Client: How does the starting design sit on its target, the tail completion protein gp17 from Bacillaceae?

The target reads: MDSLDMFYQALKADPYISEQVGPRIKYYEYPESGDVDKPYMVLEEIAPSEPGSYADGTWLTLSVFVHVEIWSPNRTTTRLLAEKVRDHIWDTFKIRQVGGLTEYDNEVFRDARRYQGSVYREDLDQL

The antibody Fv, numbered sequentially along each chain, starts as: VH: EVQLVQSGRGLVRPGGSLRLSCAASGFTISDANMSWVRQGPGMGLEWVSTILVVNSLKYYVDSVKGRFTISRDNSKDTLFLHMTSLRAEDTAVYYCAKLNTTPDEDDYFDSWGQGTLVTVSS VL: DIVMTQSPSTLSASVGDRVTITCRASQSSDSWLAWYQQKPGKAPKLLMYKISKLHTGVPSRFSGSGSGTEFTLTISSLQTDDFATYYCQKDLASIFTFGPGTKVEIK

Here is the predicted structure of the unmutated complex.
Amino acid sequence: MDSLDMFYQALKADPYISEQVGPRIKYYEYPESGDVDKPYMVLEEIAPSEPGSYADGTWLTLSVFVHVEIWSPNRTTTRLLAEKVRDHIWDTFKIRQVGGLTEYDNEVFRDARRYQGSVYREDLDQL
Amino acid sequence: EVQLVQSGRGLVRPGGSLRLSCAASGFTISDANMSWVRQGPGMGLEWVSTILVVNSLKYYVDSVKGRFTISRDNSKDTLFLHMTSLRAEDTAVYYCAKLNTTPDEDDYFDSWGQGTLVTVSS
Amino acid sequence: DIVMTQSPSTLSASVGDRVTITCRASQSSDSWLAWYQQKPGKAPKLLMYKISKLHTGVPSRFSGSGSGTEFTLTISSLQTDDFATYYCQKDLASIFTFGPGTKVEIK
Repeated sequence: MDSLDMFYQALKADPYISEQVGPRIKYYEYPESGDVDKPYMVLEEIAPSEPGSYADGTWLTLSVFVHVEIWSPNRTTTRLLAEKVRDHIWDTFKIRQVGGLTEYDNEVFRDARRYQGSVYREDLDQL
Repeated sequence: EVQLVQSGRGLVRPGGSLRLSCAASGFTISDANMSWVRQGPGMGLEWVSTILVVNSLKYYVDSVKGRFTISRDNSKDTLFLHMTSLRAEDTAVYYCAKLNTTPDEDDYFDSWGQGTLVTVSS
Repeated sequence: DIVMTQSPSTLSASVGDRVTITCRASQSSDSWLAWYQQKPGKAPKLLMYKISKLHTGVPSRFSGSGSGTEFTLTISSLQTDDFATYYCQKDLASIFTFGPGTKVEIK
């Protein structure tokens, strides 16, 4: 299970995020050749997923700890995107926002939030 | 080499049920996003459903929501589409397909099964 | 939802002709675009993705271009193997939409 792929696939499915950001969701860094006049998003894994919730000689969950940055030249768009990410990640995975900051520099707004939680293993449904 | 082999054709009365299967080889189905795409007689392609690797998240076209269920059996590398409350409009060839979803590339269907004809008629 | 259109719906051409197929989206979505080839009685095959990137094994006579709401597939010199129906495909919010298809026939 890849936590960045989890976030990417879920975020891409939200209509507002998909409309505003399109293909501009990248892992770790946004390329220098990328369009910066439109909203873009950067995902980063803060820590590798770790097993948890042990029972019957096996583990049931994996930890998730992911950083999501949103960059945009528009304050309202940046805030709405960040709120959509927060709400959508919670609705999809029950992973909560555990920190964040906002920043304005060189006519660009940045919203950077951290998300932490646990998800059940995908192979537990073999019964 | 990636292969998707579908089984069974179905003739079903309206209101009936049918389960389609698609066996994968050349990759592990639990590591791949999978979809069903259908094509009515003389018609173009219509996406029906997707199951993601991530939490087995499932998406459906509106016309089949509540009637169709996508699932997979990872021990047999097999994808399923369970169809209920079938209508004449559901008559089509149903293809299973492997969906590519990486952030460096857009979403596209890079491998297709041979298709299964489903006929819904009295 | 995105509505996709294709033009022409049917195209008659001879071997060696240059063929151009157009796909239009009802709205711009910054997502990329894929093309599929389908022969009668067969499953579709991926031809191109990311607007212009050829899938493995696809001949270089196929090319793609476009942006925004208008995209084209070009066959520089039509071969007998190229008589088929061609579909474009885009996605928005993980909902996939195909164009209605363009049938390329022998003149």

Consultant: CDR-H2 lies against target Met6, Gln9 and Phe93, CDR-H3 reaches Tyr8 and Tyr27, and acidic residues from both chains surround Lys12. CDR-L3 follows the target from Ala13 to Ser18, while CDR-L1 meets its loops. Every structure and change in binding here is computed, not measured.

Client: VH Pro103 packs against target Tyr8 and Tyr27; VL Ala93 touches Pro15 and makes a backbone hydrogen bond to Ser18. Evaluate proline 103 to alanine with alanine 93 to serine.

Consultant: A far worse predicted binder, with no reliable pose. Proline may stiffen CDR-H3 against the tyrosines, but either swap could be responsible.

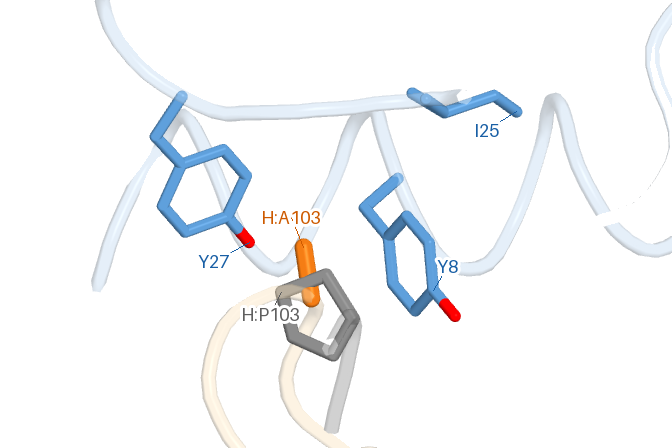
VH proline 103 to alanine near target Tyr8 and Tyr27, with the old side chain gray, the new orange and the target blue. Each close-up shows one of several predicted models, with close polar atoms joined by dashes; the discussion ignores those that don't recur across predictions.

Client: VL Asp30 touches target Pro23 and forms salt bridges with Arg24 and Lys38. Would aspartate 30 to serine be a gain or a loss?

Consultant: A predicted loss, and the pose becomes uncertain. That basic patch probably needs a negative partner.

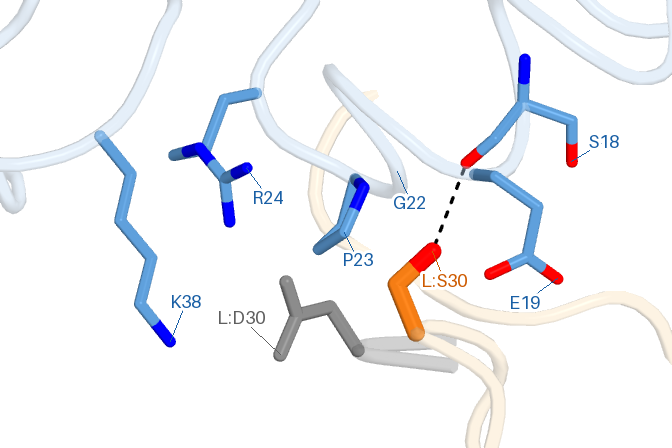
VL aspartate 30 to serine near target Pro23, Arg24 and Lys38.

Client: VH Asn55 rests on target Phe93. What does asparagine 55 to tryptophan do to the complex?

Consultant: It strengthens it greatly in the prediction, so this candidate becomes the parent. Trp55 covers target Phe93 and Val119, and its backbone hydrogen-bonds to Glu122. Nearby contacts shift, with VH Val54 leaving Phe93 and reaching Asp5. Burying that hydrophobic patch likely drives the gain.

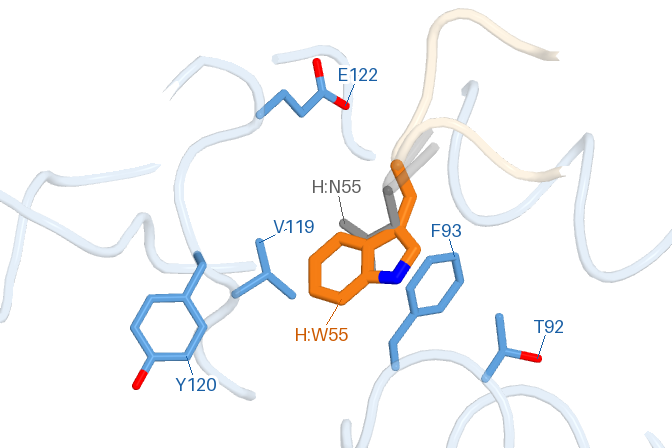
VH asparagine 55 to tryptophan near target Phe93, Val119 and Glu122.

Client: VH Leu52 contacts target Gln9, and VL Ser94 contacts Ala13. Does leucine 52 to valine with serine 94 to glutamate strengthen binding?

Consultant: No, predicted binding gets much weaker. Val52 keeps its contact and Glu94 bonds to target Gln9 and Lys12, but CDR-H3 loses hydrogen bonds to Tyr8, Gln9 and Lys26. That disturbance may outweigh the new bonds, whichever swap causes it.

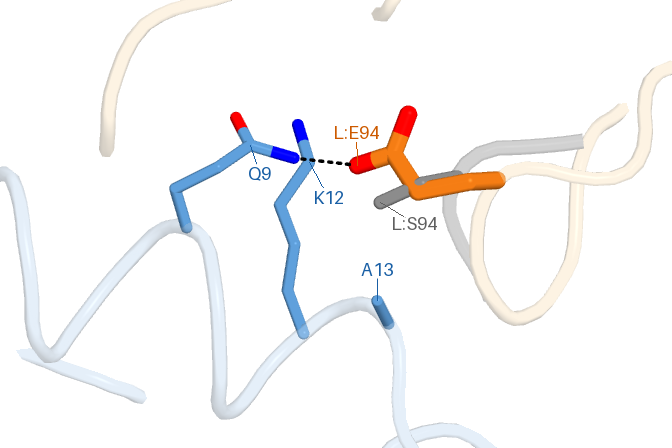
VL serine 94 to glutamate near target Gln9, Lys12 and Ala13.

Client: VH Asp104 has no consistent target contact. Evaluate aspartate 104 to phenylalanine.

Consultant: A far worse predicted binder, lacking a dependable pose. Contacts don't explain it; perhaps aspartate helps shape the loop.

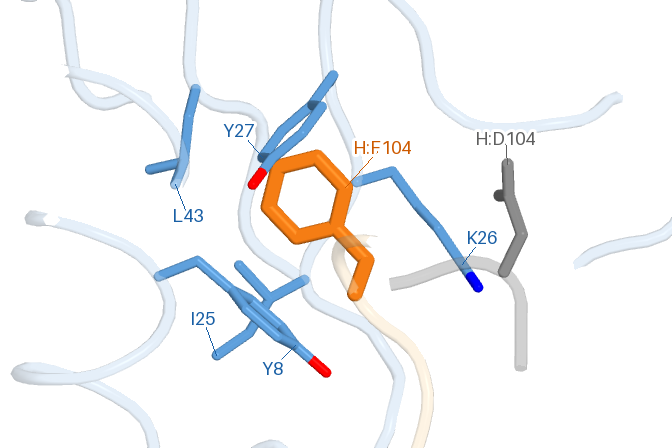
VH aspartate 104 to phenylalanine, laid onto the parent's pose, near target Tyr8, Lys26 and Tyr27.

Client: VH Leu57 grazes target Thr92 and Phe93. Is leucine 57 to isoleucine a gain or a loss?

Consultant: Neither, by prediction, so the parent stays. Ile57 makes no lasting contact, suggesting this edge position contributes little.

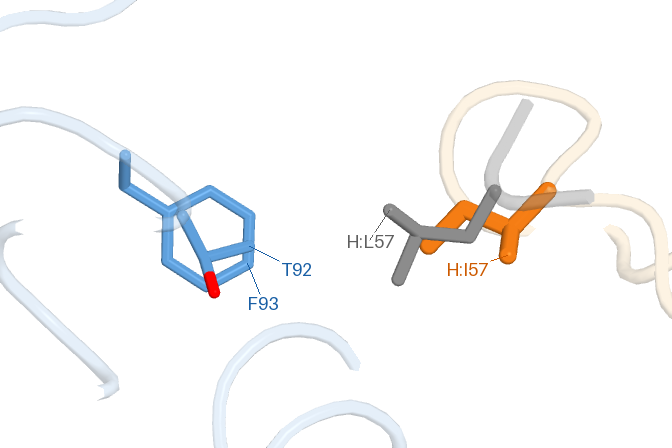
VH leucine 57 to isoleucine near target Thr92 and Phe93.

Client: VH Val54 nestles against target Asp5, Met6 and Gln9. What does valine 54 to arginine do?

Consultant: It weakens the modelled complex. Arg54 only brushes target Asp2, Asp5 and Glu122, and VH Thr101 loses its hydrogen bond to Gln9. Compact packing seems worth more here than a positive charge near acids.

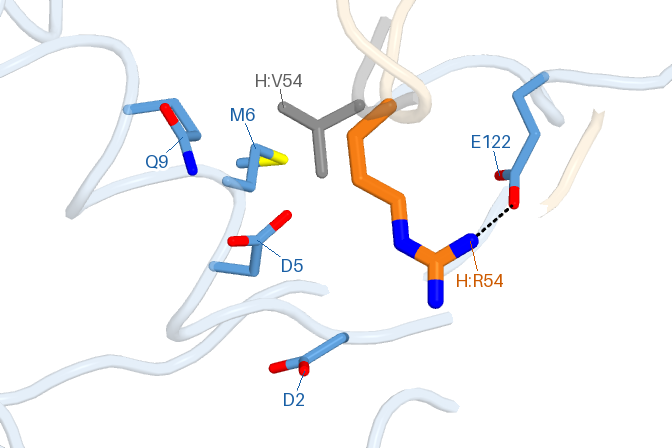
VH valine 54 to arginine near target Asp2, Asp5, Met6, Gln9 and Glu122.

Client: VL Leu92 lies on target Ser18. Does leucine 92 to phenylalanine strengthen binding?

Consultant: Yes, predicted binding improves, and the swap joins Trp55 in the parent. Phe92 spans target Pro15, Ser18 and Glu19, while VL Trp32 picks up Pro23. The broad ring probably covers this helix surface better.

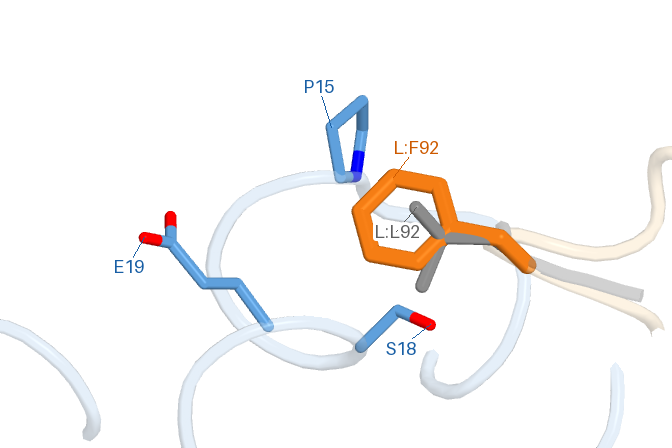
VL leucine 92 to phenylalanine near target Pro15, Ser18 and Glu19.

Client: In this parent, VH Asp104 skims target Lys26. Evaluate aspartate 104 to phenylalanine here.

Consultant: A far worse predicted binder. The ring reaches target Tyr8, Ile25, Lys26 and Tyr27, but VH Thr102 and Pro103 lose their hold on Tyr8, and Thr101 its bond to Lys12. The new packing apparently displaces the loop.

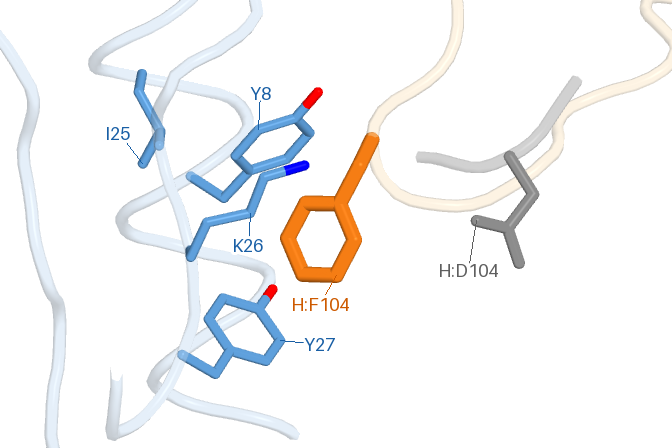
VH aspartate 104 to phenylalanine near target Tyr8, Ile25, Lys26 and Tyr27, with the parent laid onto the new pose.

Client: VL Asp91 lightly touches target Lys12, and VL Ser94 sits on Ala13. Would aspartate 91 to glutamate with serine 94 to valine be a gain or a loss?

Consultant: Neither is predicted, and the parent stays. Glu91 remains marginal, Val94 contacts target Lys12 and Ala13, and VL Trp32 leaves Pro23. Small effects may cancel.

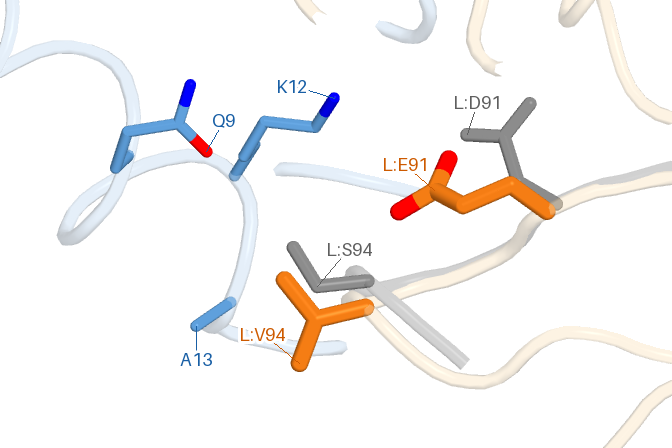
VL aspartate 91 to glutamate and serine 94 to valine near target Gln9, Lys12 and Ala13.

Client: VL Leu33 has no regular target contact. What does leucine 33 to serine do alongside VH aspartate 104 to phenylalanine, beside target Lys26?

Consultant: The pair weakens the modelled complex. Phe104 meets target Tyr27, and the same CDR-H3 contacts disappear, again suggesting a shifted loop. Ser33 stays off the target, so contacts don't explain the milder setback.

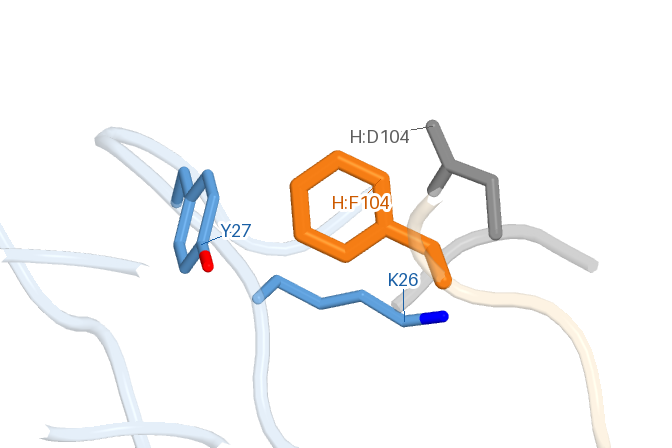
VH aspartate 104 to phenylalanine near target Lys26 and Tyr27.

Client: Does VL serine 94 to valine alone, against target Ala13, strengthen binding?

Consultant: No, predicted binding falls sharply, with no trustworthy pose. Glu91 may have compensated earlier, though the contacts don't show how.

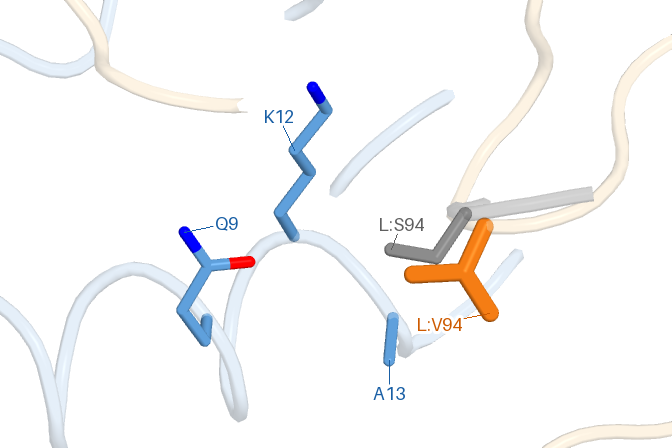
VL serine 94 to valine near target Gln9, Lys12 and Ala13.

Client: VH Asp104 borders target Lys26, and VL Asp30 pairs with Arg24 and Lys38. Evaluate aspartate 104 to tyrosine with aspartate 30 to glutamate.

Consultant: A worse predicted binder. Tyr104 lies on target Lys26 and Tyr27 while its neighbors release Tyr8. Glu30 touches Pro23 and keeps Arg24 but loses Lys38. Either change could be costly.

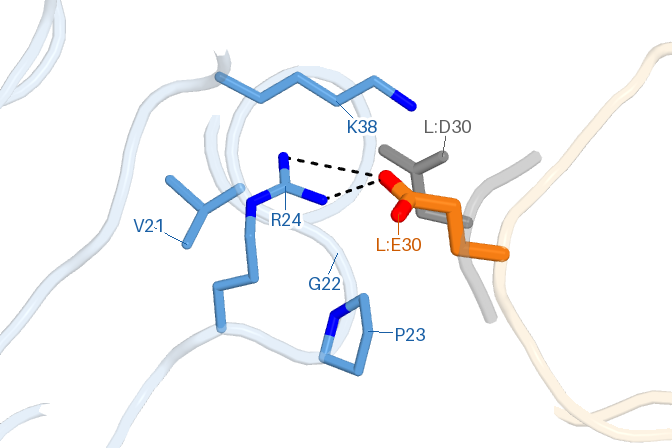
VL aspartate 30 to glutamate near target Pro23, Arg24 and Lys38.

Client: VH Asp107 forms a salt bridge with target Lys12. Is aspartate 107 to isoleucine, with VH aspartate 104 to methionine next to Lys26, a gain or a loss?

Consultant: A predicted loss. Met104 contacts target Tyr8 and Ile25 through Tyr27, while Ile107 hardly reaches Lys12. The neighboring grip on Tyr8 goes again, and VH Asp106 approaches the like-charged target Asp5. Loop rearrangement is a plausible cause.

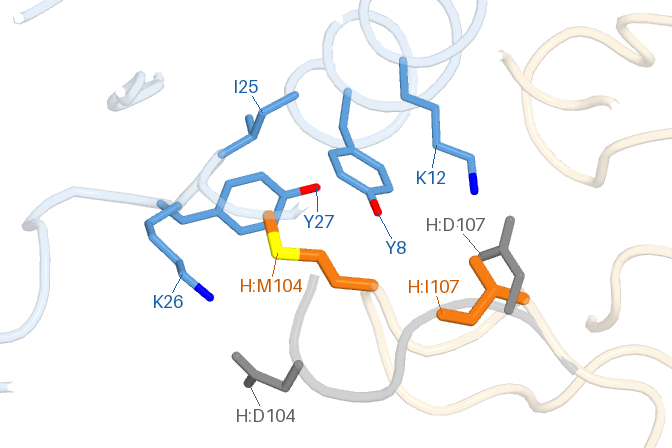
VH aspartate 104 to methionine and aspartate 107 to isoleucine near target Tyr8, Lys12 and Tyr27, with the parent laid onto the new pose.

Client: At those same positions by target Lys26 and Lys12, what do VH aspartate 104 to serine and aspartate 107 to tryptophan do?

Consultant: They greatly weaken the predicted complex, leaving no convincing pose. Bulk at 107 may crowd the interface, or even a small replacement at 104 may unsettle the loop.

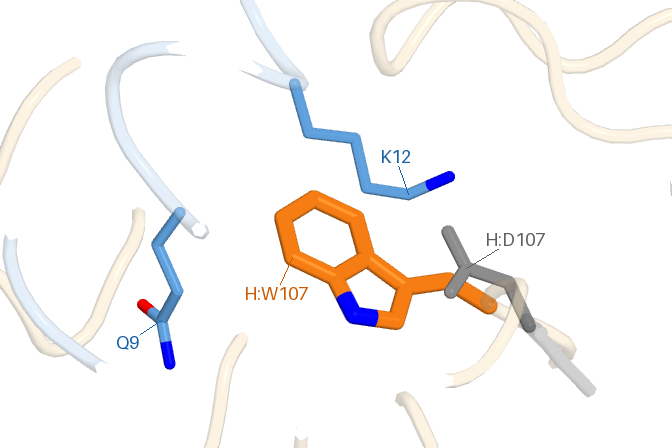
VH aspartate 107 to tryptophan near target Gln9 and Lys12.

Client: VH Trp55 covers target Phe93 and Val119 and bonds to Glu122; VH Asp107 pairs with Lys12. Does tryptophan 55 to leucine with aspartate 107 to serine strengthen binding?

Consultant: Yes, predicted binding strengthens, and both swaps enter the parent. Leu55 keeps those contacts and adds packing against target Met6 and Glu122. Ser107 only grazes Lys12, which now pairs with VL Asp91. Leucine may fit more snugly, but neither swap can claim the credit alone.

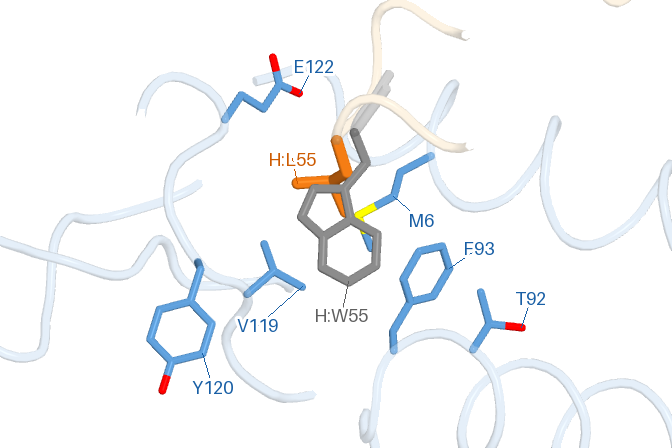
VH tryptophan 55 to leucine near target Met6, Phe93, Val119 and Glu122.

Client: VL Ser94 now hydrogen-bonds to target Lys12 and touches Ala13. Evaluate serine 94 to glycine.

Consultant: A worse predicted binder. Gly94 scarcely meets either residue, and VH Val54 leaves target Gln9. VH Thr101 regains its bond to Lys12, but that apparently cannot offset losing serine's side chain.

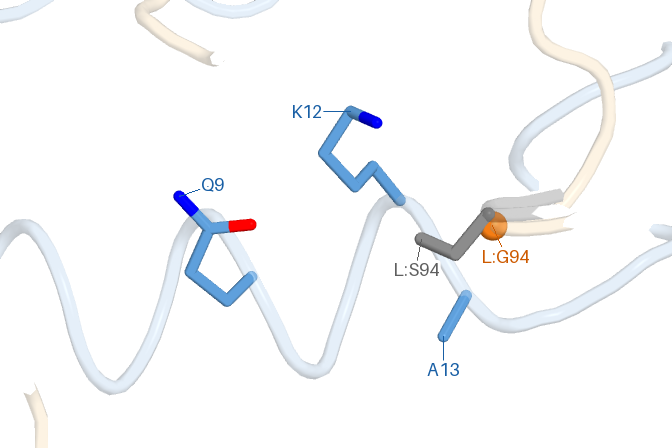
VL serine 94 to glycine near target Gln9, Lys12 and Ala13.

Client: Which design comes out best?

Consultant: The one carrying VH Leu55, VH Ser107 and VL Phe92. It is predicted to bind far better than the start, with a confidently modelled interface.

Its sequence is: VH: EVQLVQSGRGLVRPGGSLRLSCAASGFTISDANMSWVRQGPGMGLEWVSTILVVLSLKYYVDSVKGRFTISRDNSKDTLFLHMTSLRAEDTAVYYCAKLNTTPDEDSYFDSWGQGTLVTVSS VL: DIVMTQSPSTLSASVGDRVTITCRASQSSDSWLAWYQQKPGKAPKLLMYKISKLHTGVPSRFSGSGSGTEFTLTISSLQTDDFATYYCQKDFASIFTFGPGTKVEIK

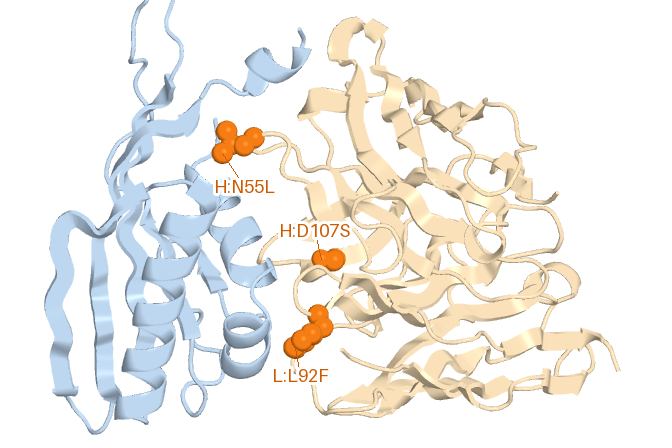
The final complex, with the target pale blue, the binder pale orange and side chains differing from the start as orange spheres.

Client: What does this target want from a binder?

Consultant: The predictions favor a hydrophobic side chain at VH 55 over target Phe93 and Val119, compact valine at VH 54 against Met6, and an aromatic ring at VL 92 along Ser18 and Glu19. They favor aspartate at VL 30 for Arg24 and Lys38, and small, polar Ser94 with Asp91 in VL beside Lys12; the salt bridge from VH 107 appears dispensable.

They also favor keeping VH Thr101 through Asp104, the stretch that holds target Tyr8, Gln9, Lys26 and Tyr27. Avoid arginine at VH 54, valine alone or glycine at VL 94, and replacing VH Asp104. It makes little contact itself, yet every candidate without it is predicted to bind worse, even when the replacement touches more of the target.